# Editing a nanobody against ribosomal protein bS6

The target was small ribosomal subunit protein bS6 from an unclassified Nitrospirota bacterium.

Target sequence: MPQLYESLFILRPSLADEDIPKMLDKVKATVERAGGTVEHLSNWGKRKLAYEIKQEKKGIYVQLNYRGNGAVVAELERLFRLDDAALKYLTVKVEDNKLPPAATEHAKEPEHGGVQ

Starting nanobody: QVQLQESGGGLVQAGGSLRLSCAASGRTVSSLAMGWYRQAPGKEREFVATINRSGSTEYADSVKGRFTISRDNAKNTVYLQMNSLKPEDTAVYYCAATTAQPSLPLLRHPPVYDYWGQGTQVTVSS

Folding the sequences together gives this model.
Amino acid sequence: MPQLYESLFILRPSLADEDIPKMLDKVKATVERAGGTVEHLSNWGKRKLAYEIKQEKKGIYVQLNYRGNGAVVAELERLFRLDDAALKYLTVKVEDNKLPPAATEHAKEPEHGGVQ
Amino acid sequence: QVQLQESGGGLVQAGGSLRLSCAASGRTVSSLAMGWYRQAPGKEREFVATINRSGSTEYADSVKGRFTISRDNAKNTVYLQMNSLKPEDTAVYYCAATTAQPSLPLLRHPPVYDYWGQGTQVTVSS
């Protein structure tokens, strides 16, 4: 299975409401054109930054999970470097063993023994 | 609005132990991913430990085996048990939280956290 990646990118808080979906579509298309597969995108909304970035105190935070290789990551990060709407980005590799455990998968067999 | 308050810092001799507490209000700690960071004078804020919403943990290599992050839902508090302390552990320790559900590797990075405590000083004398 291709490597799972997770990117967090932060967009300028002044992006118009109509431009946010366009940017998200552009991000997803970039992953797919580079041969990757988008698995999940979560818009966390406008949040305070831990510190100012390019004179902004807030940003629109977006989490993207996708599968691919280093070339997919490079193309996506090139998009973020070139687009003035992107304030900051970071990408990590995600191992499957870092996912939340499945809470219900270990049901015990019924008891065989004793009554009393 | 989440508020975080650290406590338990202080002066301790090398080899000693401290337990830091991070009391949360506004949300239950079971609904948060939380972490500990530290900052020594003149250095950038450094990842120490994190616990995600499901209770999975990760640690910086420099503290593995010595520090343990844990969560007490009844007290709405996250702890950092610090054992075998070294002078290089001297720093202001910060608690951080997010309502998002990023992966454990992403939780090592300060930008993912939008709530931060005021910090508590830990000083380890040689």

Every structure and binding outcome here was predicted by computation, and none was measured in an assay.

## CDR3 beside the target's Arg47 and Trp44

The first design changed Asp114 to Gln in the binder's CDR3 loop (numbering is sequential along each chain). The aspartate had rested against the target's Arg47 and formed a salt bridge with it. The verdict on predicted binding was an improvement, and this became the running best. Gln114 gave up the salt bridge but stayed against Arg47, which suggests that a longer, neutral polar side chain suited the spot better than a short acid.

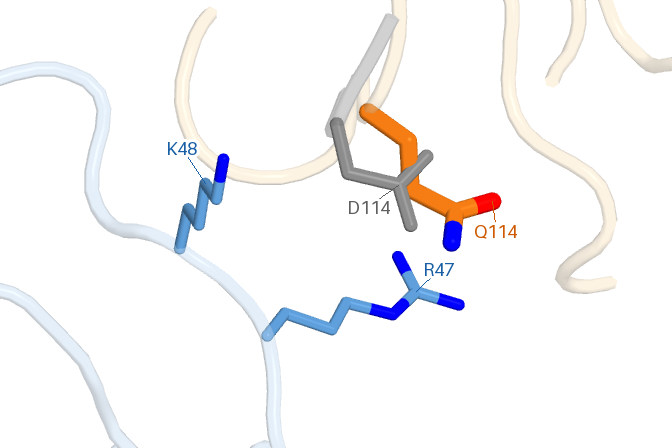
Asp114 to Gln beside the target's Arg47 and Lys48, with the old side chain in gray, the new one in orange and target residues in blue. In every panel, a dashed line is a polar contact in that particular model; the text counts only contacts that most of the models share.

With Gln114 carried forward, the next design changed Pro102 to Gly, removing a ring that lay against the target's Trp44. As modeled, the edit appeared to impair binding severely. The glycine only grazed the target's Glu6 and Pro100, and the binder shifted. Its Ser54 reached the target's Pro101, but its Leu106 came away from the target's Val92. Proline probably supplied both a nonpolar surface for the tryptophan and stiffness for the loop.

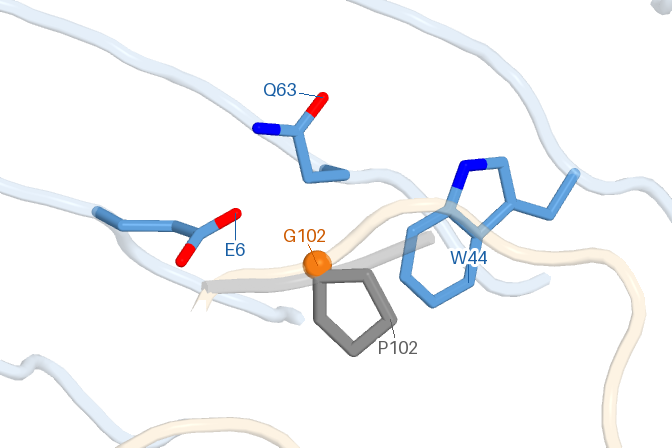
Pro102 to Gly, shown with the target's Glu6, Trp44 and Gln63.

## Across the target's strands

The binder's Leu106 sat among the target's Glu6, Leu8, Leu90 and Val92. Relative to the running best, changing Leu106 to Gly greatly weakened the predicted association. Only faint contact with Glu6, Leu8 and Val92 remained. The binder settled differently and found new contacts with the target's Leu8, Tyr61 and Ala50, but these apparently could not replace a leucine covering a largely hydrophobic patch.

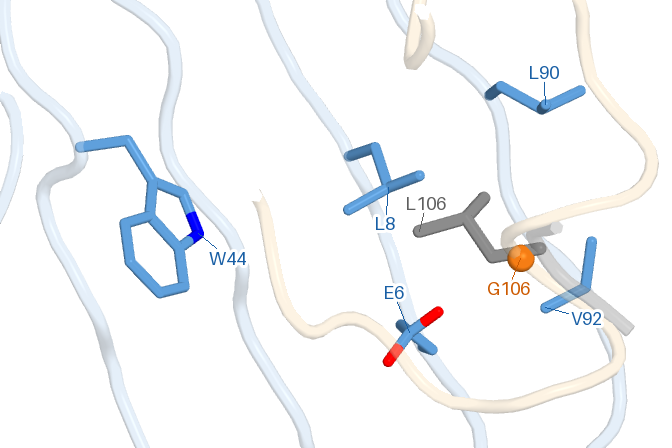
Leu106 to Gly among the target's Glu6, Leu8, Leu90 and Val92.

Next came Ser103 to Asn. The serine had touched the target's Val94 and hydrogen-bonded to its Glu6 through both backbone and side chain. This mutant was predicted to be strongly affinity-reducing. Asparagine kept those interactions and also pressed against the target's Glu6 and Pro100. However, the binder moved, and although it gained contacts elsewhere, its Val112 left the target's Trp44. The larger side chain may have fitted only at the expense of the loop's placement.

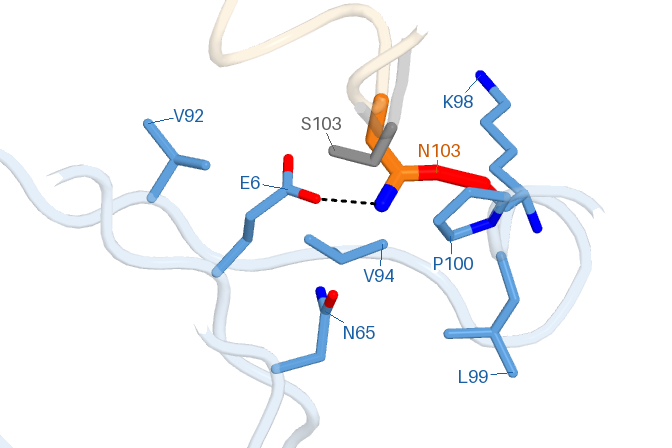
Ser103 to Asn near the target's Glu6, Val94 and Pro100.

Changing Ala100 to Gly removed a binder methyl group that had touched the target's Trp44. Predicted binding held about steady, and the running best kept its alanine. Glycine merely brushed the target's Trp44 and Arg47. In the shifted pose, however, the binder's Thr99 hydrogen-bonded to Arg47, its Gln101 made a backbone hydrogen bond to the target's Gln63, and its Pro111 met the target's Lys88. These gains may have offset a small loss.

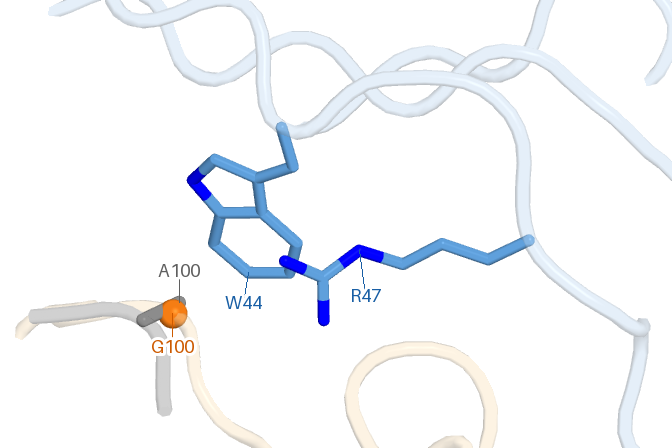
Ala100 to Gly beside the target's Trp44 and Arg47.

The following design changed His109 to Met, where the histidine had leaned on the target's Leu90. In the model, this appeared to impair binding greatly. Methionine still reached Leu90, while the binder shifted and its Gln114 gained a hydrogen bond to the target's Arg47. The contacts did not explain so large a drop.

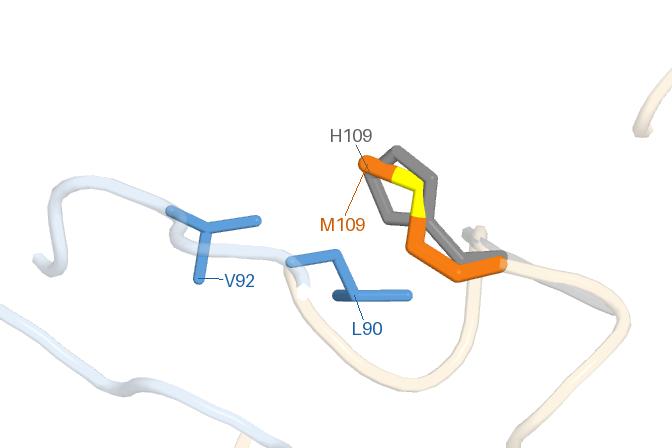
His109 to Met, shown with the target's Leu90 and Val92.

The binder's Pro111 had made only glancing contact with the target's Leu8, Tyr61, Lys88 and Leu90. Compared with the running best, Pro111 to Ile strengthened the computed association, and the edit was carried forward alongside Gln114. Ile111 nestled against the target's Ile10, Tyr51 and Lys88 and made a backbone hydrogen bond to its Tyr61. As the pose adjusted, the binder's Thr99 and Gln114 gained hydrogen bonds to the target's Arg47.

Isoleucine plausibly helped in two ways. Its branched side chain could reach more nonpolar surface, and its backbone had the NH group that proline lacks.

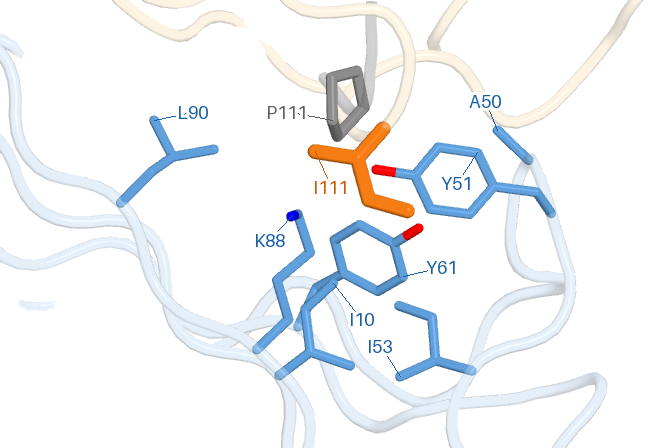
Pro111 to Ile among the target's Ile10, Tyr51, Tyr61 and Lys88.

## From the target's Trp44 to its Val92

On the new running best, Ala100 to Glu placed an acid where the binder's alanine had touched the target's Trp44. The prediction classed this mutant as roughly affinity-neutral, and it was not kept. Glutamate stayed on Trp44 and added packing and a salt bridge with the target's Arg47, but the binder's Thr98 and Thr99 lost their hydrogen bonds to that arginine. One way of engaging Arg47 seemed to have been traded for another.

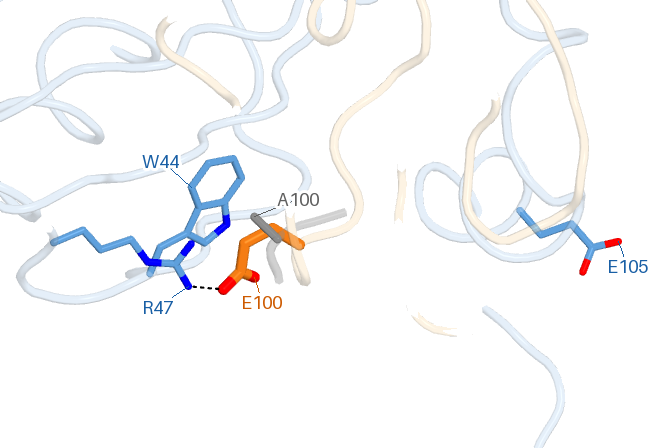
Ala100 to Glu near the target's Trp44, Arg47 and Glu105.

Pro102 to Gly was then tried with Ile111 present, again removing the ring that met the target's Trp44. The computed verdict was that binding worsened. Glycine only skimmed the target's Glu6 and Trp44, and the pose changed. The binder's Leu106 lost the target's Val92, and its Val112 lost Trp44. A penalty in both backgrounds supported the idea that this proline helped position other parts of the loop.

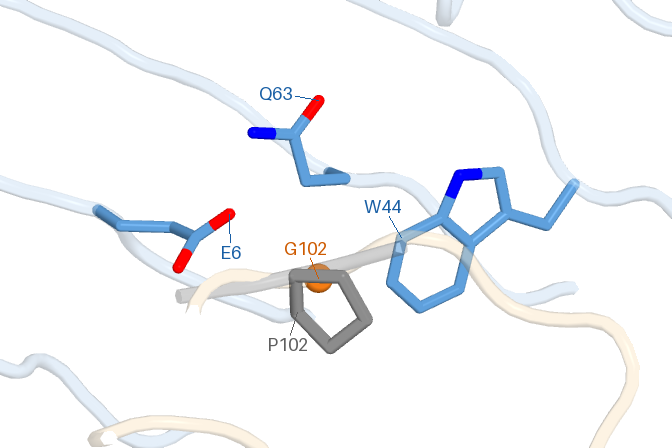
Pro102 to Gly beside the target's Glu6, Trp44 and Gln63.

Another binder proline, Pro105, rested on the target's Val92. The edit modeled here was Pro105 to Glu, and it appeared to leave binding essentially unaffected, so the proline stayed. Glutamate kept the Val92 contact, perhaps through the nonpolar stem of its side chain. The ring itself seemed dispensable at this position.

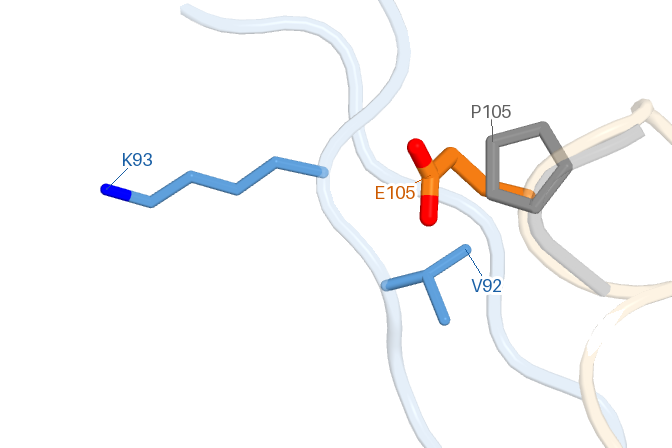
Pro105 to Glu, shown with the target's Val92 and Lys93.

## The target's Arg47 and its C-terminal loop

The binder's Tyr115 had only a fleeting contact with the target's Glu111. Relative to the running best, Tyr115 to Lys did not appreciably alter the predicted association, and it was set aside. Although its charge was opposite to that of Glu111, the lysine found no lasting partner. This position probably lay too far toward the rim to matter much.

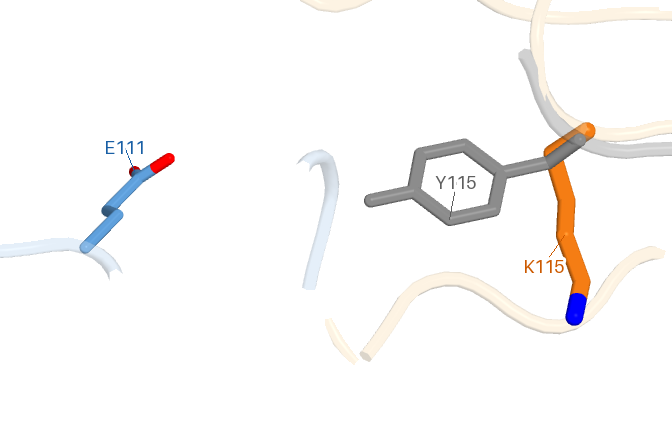
Tyr115 to Lys near the target's Glu111.

Gln114 to Trp replaced a binder side chain that lay against the target's Arg47 and hydrogen-bonded to it. The mutant was predicted to be affinity-reducing. Tryptophan spread over the target's Trp44, Arg47 and Tyr61, but the binder shifted. The hydrogen bonds to Arg47 from binder positions 98, 99 and 114 disappeared, and the binder's Val112 left Trp44. The large ring probably displaced more useful interactions than it supplied.

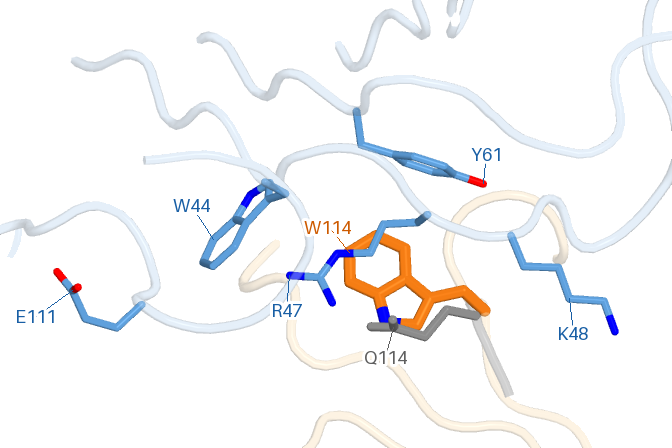
Gln114 to Trp among the target's Trp44, Arg47 and Tyr61.

The next design changed Gln101 to Glu, where the binder's glutamine had touched the target's Thr104. Predicted binding was about steady, leaving the running best unchanged. Glutamate lost that contact and made only slight approaches to the target's Gln63 and Pro100, suggesting that the Thr104 contact was worth little.

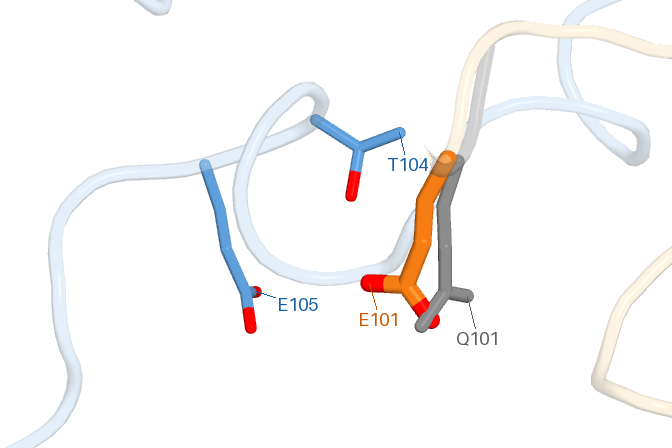
Gln101 to Glu beside the target's Thr104 and Glu105.

Gln101 to Tyr put an aromatic ring in place of the same glutamine next to the target's Thr104. As modeled, it appeared to leave binding much as it was, and it was not adopted. Tyrosine lay against the target's Pro100 and Pro101. Aromatic rings often pair well with proline, but with an amide, an acid and a ring all faring alike, this position seemed to contribute little.

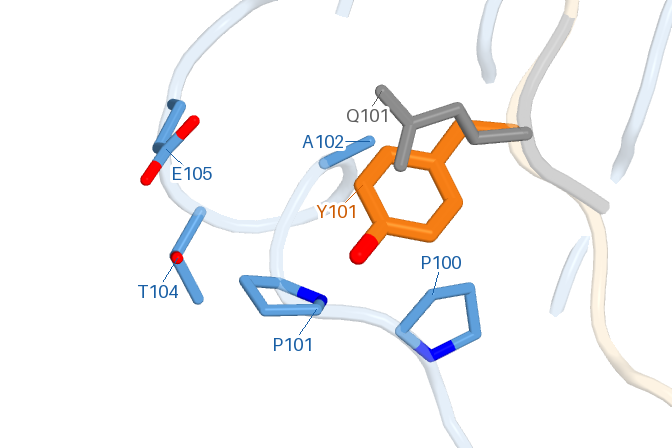
Gln101 to Tyr near the target's Pro100, Pro101 and Thr104.

## Hydroxyl groups facing the target's Arg47 and Glu6

The binder's Thr98 hydrogen-bonded to the target's Arg47. Against the running best, Thr98 to Leu left the computed association about the same, and threonine was retained. The pose shifted, and leucine met the target's Trp44 instead. Nonpolar contact may have compensated for the missing hydrogen bond.

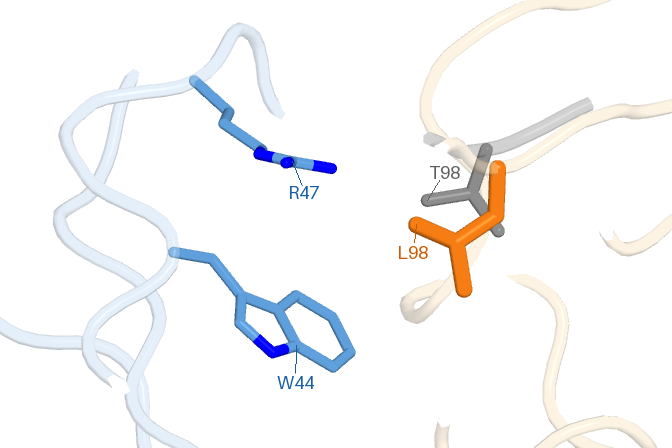
Thr98 to Leu beside the target's Trp44 and Arg47.

Thr98 to Trp exchanged that same partner of the target's Arg47 for an aromatic side chain. The prediction classed this mutant as strongly affinity-reducing. Tryptophan also reached the target's Trp44, but as the binder moved, its Pro102 and Val112 lost Trp44 and its Thr99 lost the hydrogen bond to Arg47. New contacts with the target's Pro101 and Ile53 did not make up the difference. Since leucine had been tolerated, bulk was a likelier cause than loss of the hydroxyl.

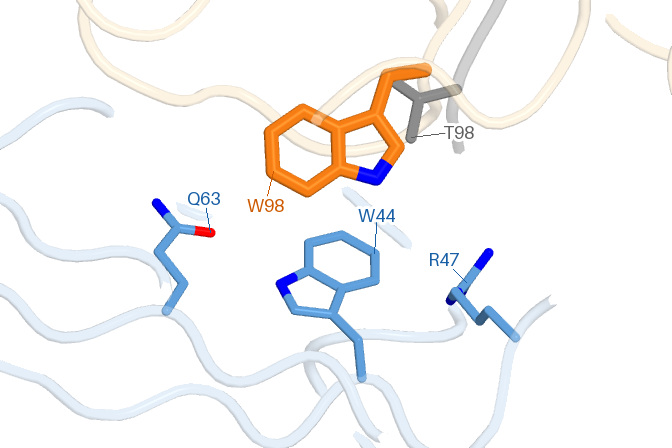
Thr98 to Trp, shown with the target's Trp44, Arg47 and Gln63.

Ser103 to Arg replaced the binder serine that hydrogen-bonded to the target's Glu6 and touched its Val94. The verdict was worse predicted binding, and serine stayed. In a shifted pose, arginine kept the backbone hydrogen bond and lay along the target's Glu6, Val94 and Leu99, but it lost the side-chain hydrogen bond and formed no salt bridge. Together with the asparagine result, this suggested a site suited to a small hydrogen-bonding residue.

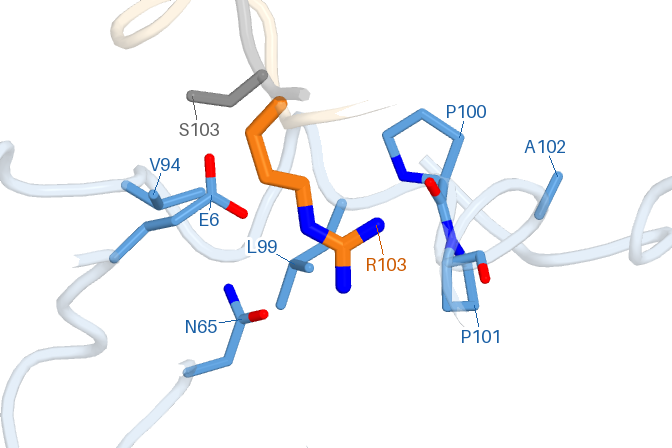
Ser103 to Arg near the target's Glu6, Val94 and Leu99.

## The interface as a whole

The best design overall carried Asp114 to Gln and Pro111 to Ile, and it was predicted to bind far better than the starting nanobody, with a confidently modeled interface.

Final nanobody: QVQLQESGGGLVQAGGSLRLSCAASGRTVSSLAMGWYRQAPGKEREFVATINRSGSTEYADSVKGRFTISRDNAKNTVYLQMNSLKPEDTAVYYCAATTAQPSLPLLRHPIVYQYWGQGTQVTVSS

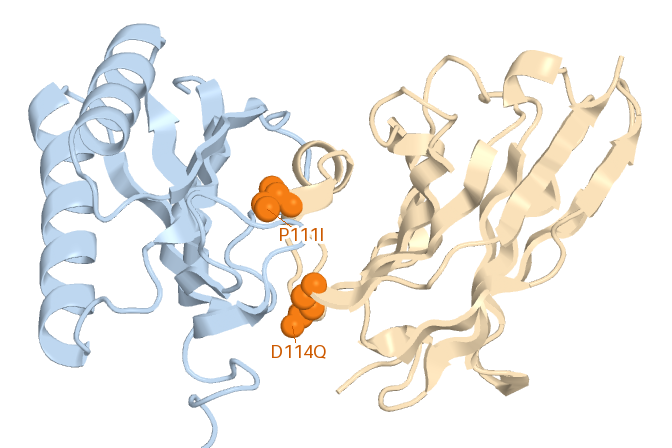
The whole final complex, with the target in pale blue, the binder in pale orange and the side chains changed by Asp114 to Gln and Pro111 to Ile as orange spheres.

The predictions favored a CDR3 that laid nonpolar side chains across the target's strands. That meant leucine at binder position 106 for the target's Leu8, Leu90 and Val92, and isoleucine at 111 for its Ile10, Tyr51 and Lys88, with a backbone hydrogen bond to its Tyr61. Proline was preferred at binder position 102, sharing the target's Trp44 with the binder's Val112. Histidine was preferred to methionine at 109, against the target's Leu90, for reasons that remained unclear.

The favored polar contacts came from uncharged side chains: a small serine at binder position 103 for the target's Glu6, and glutamine at 114, accompanied by Thr98 and Thr99, for the target's Arg47. Offering either target residue an opposite charge brought no predicted gain. Binder positions 100, 101, 105 and 115 tolerated the edits tried.

The predictions argued against glycine at binder positions 102 and 106, larger residues at 103, and tryptophan at 98 or 114. A bigger side chain often touched more of this target, but it was favored only where the rest of the loop kept its contacts.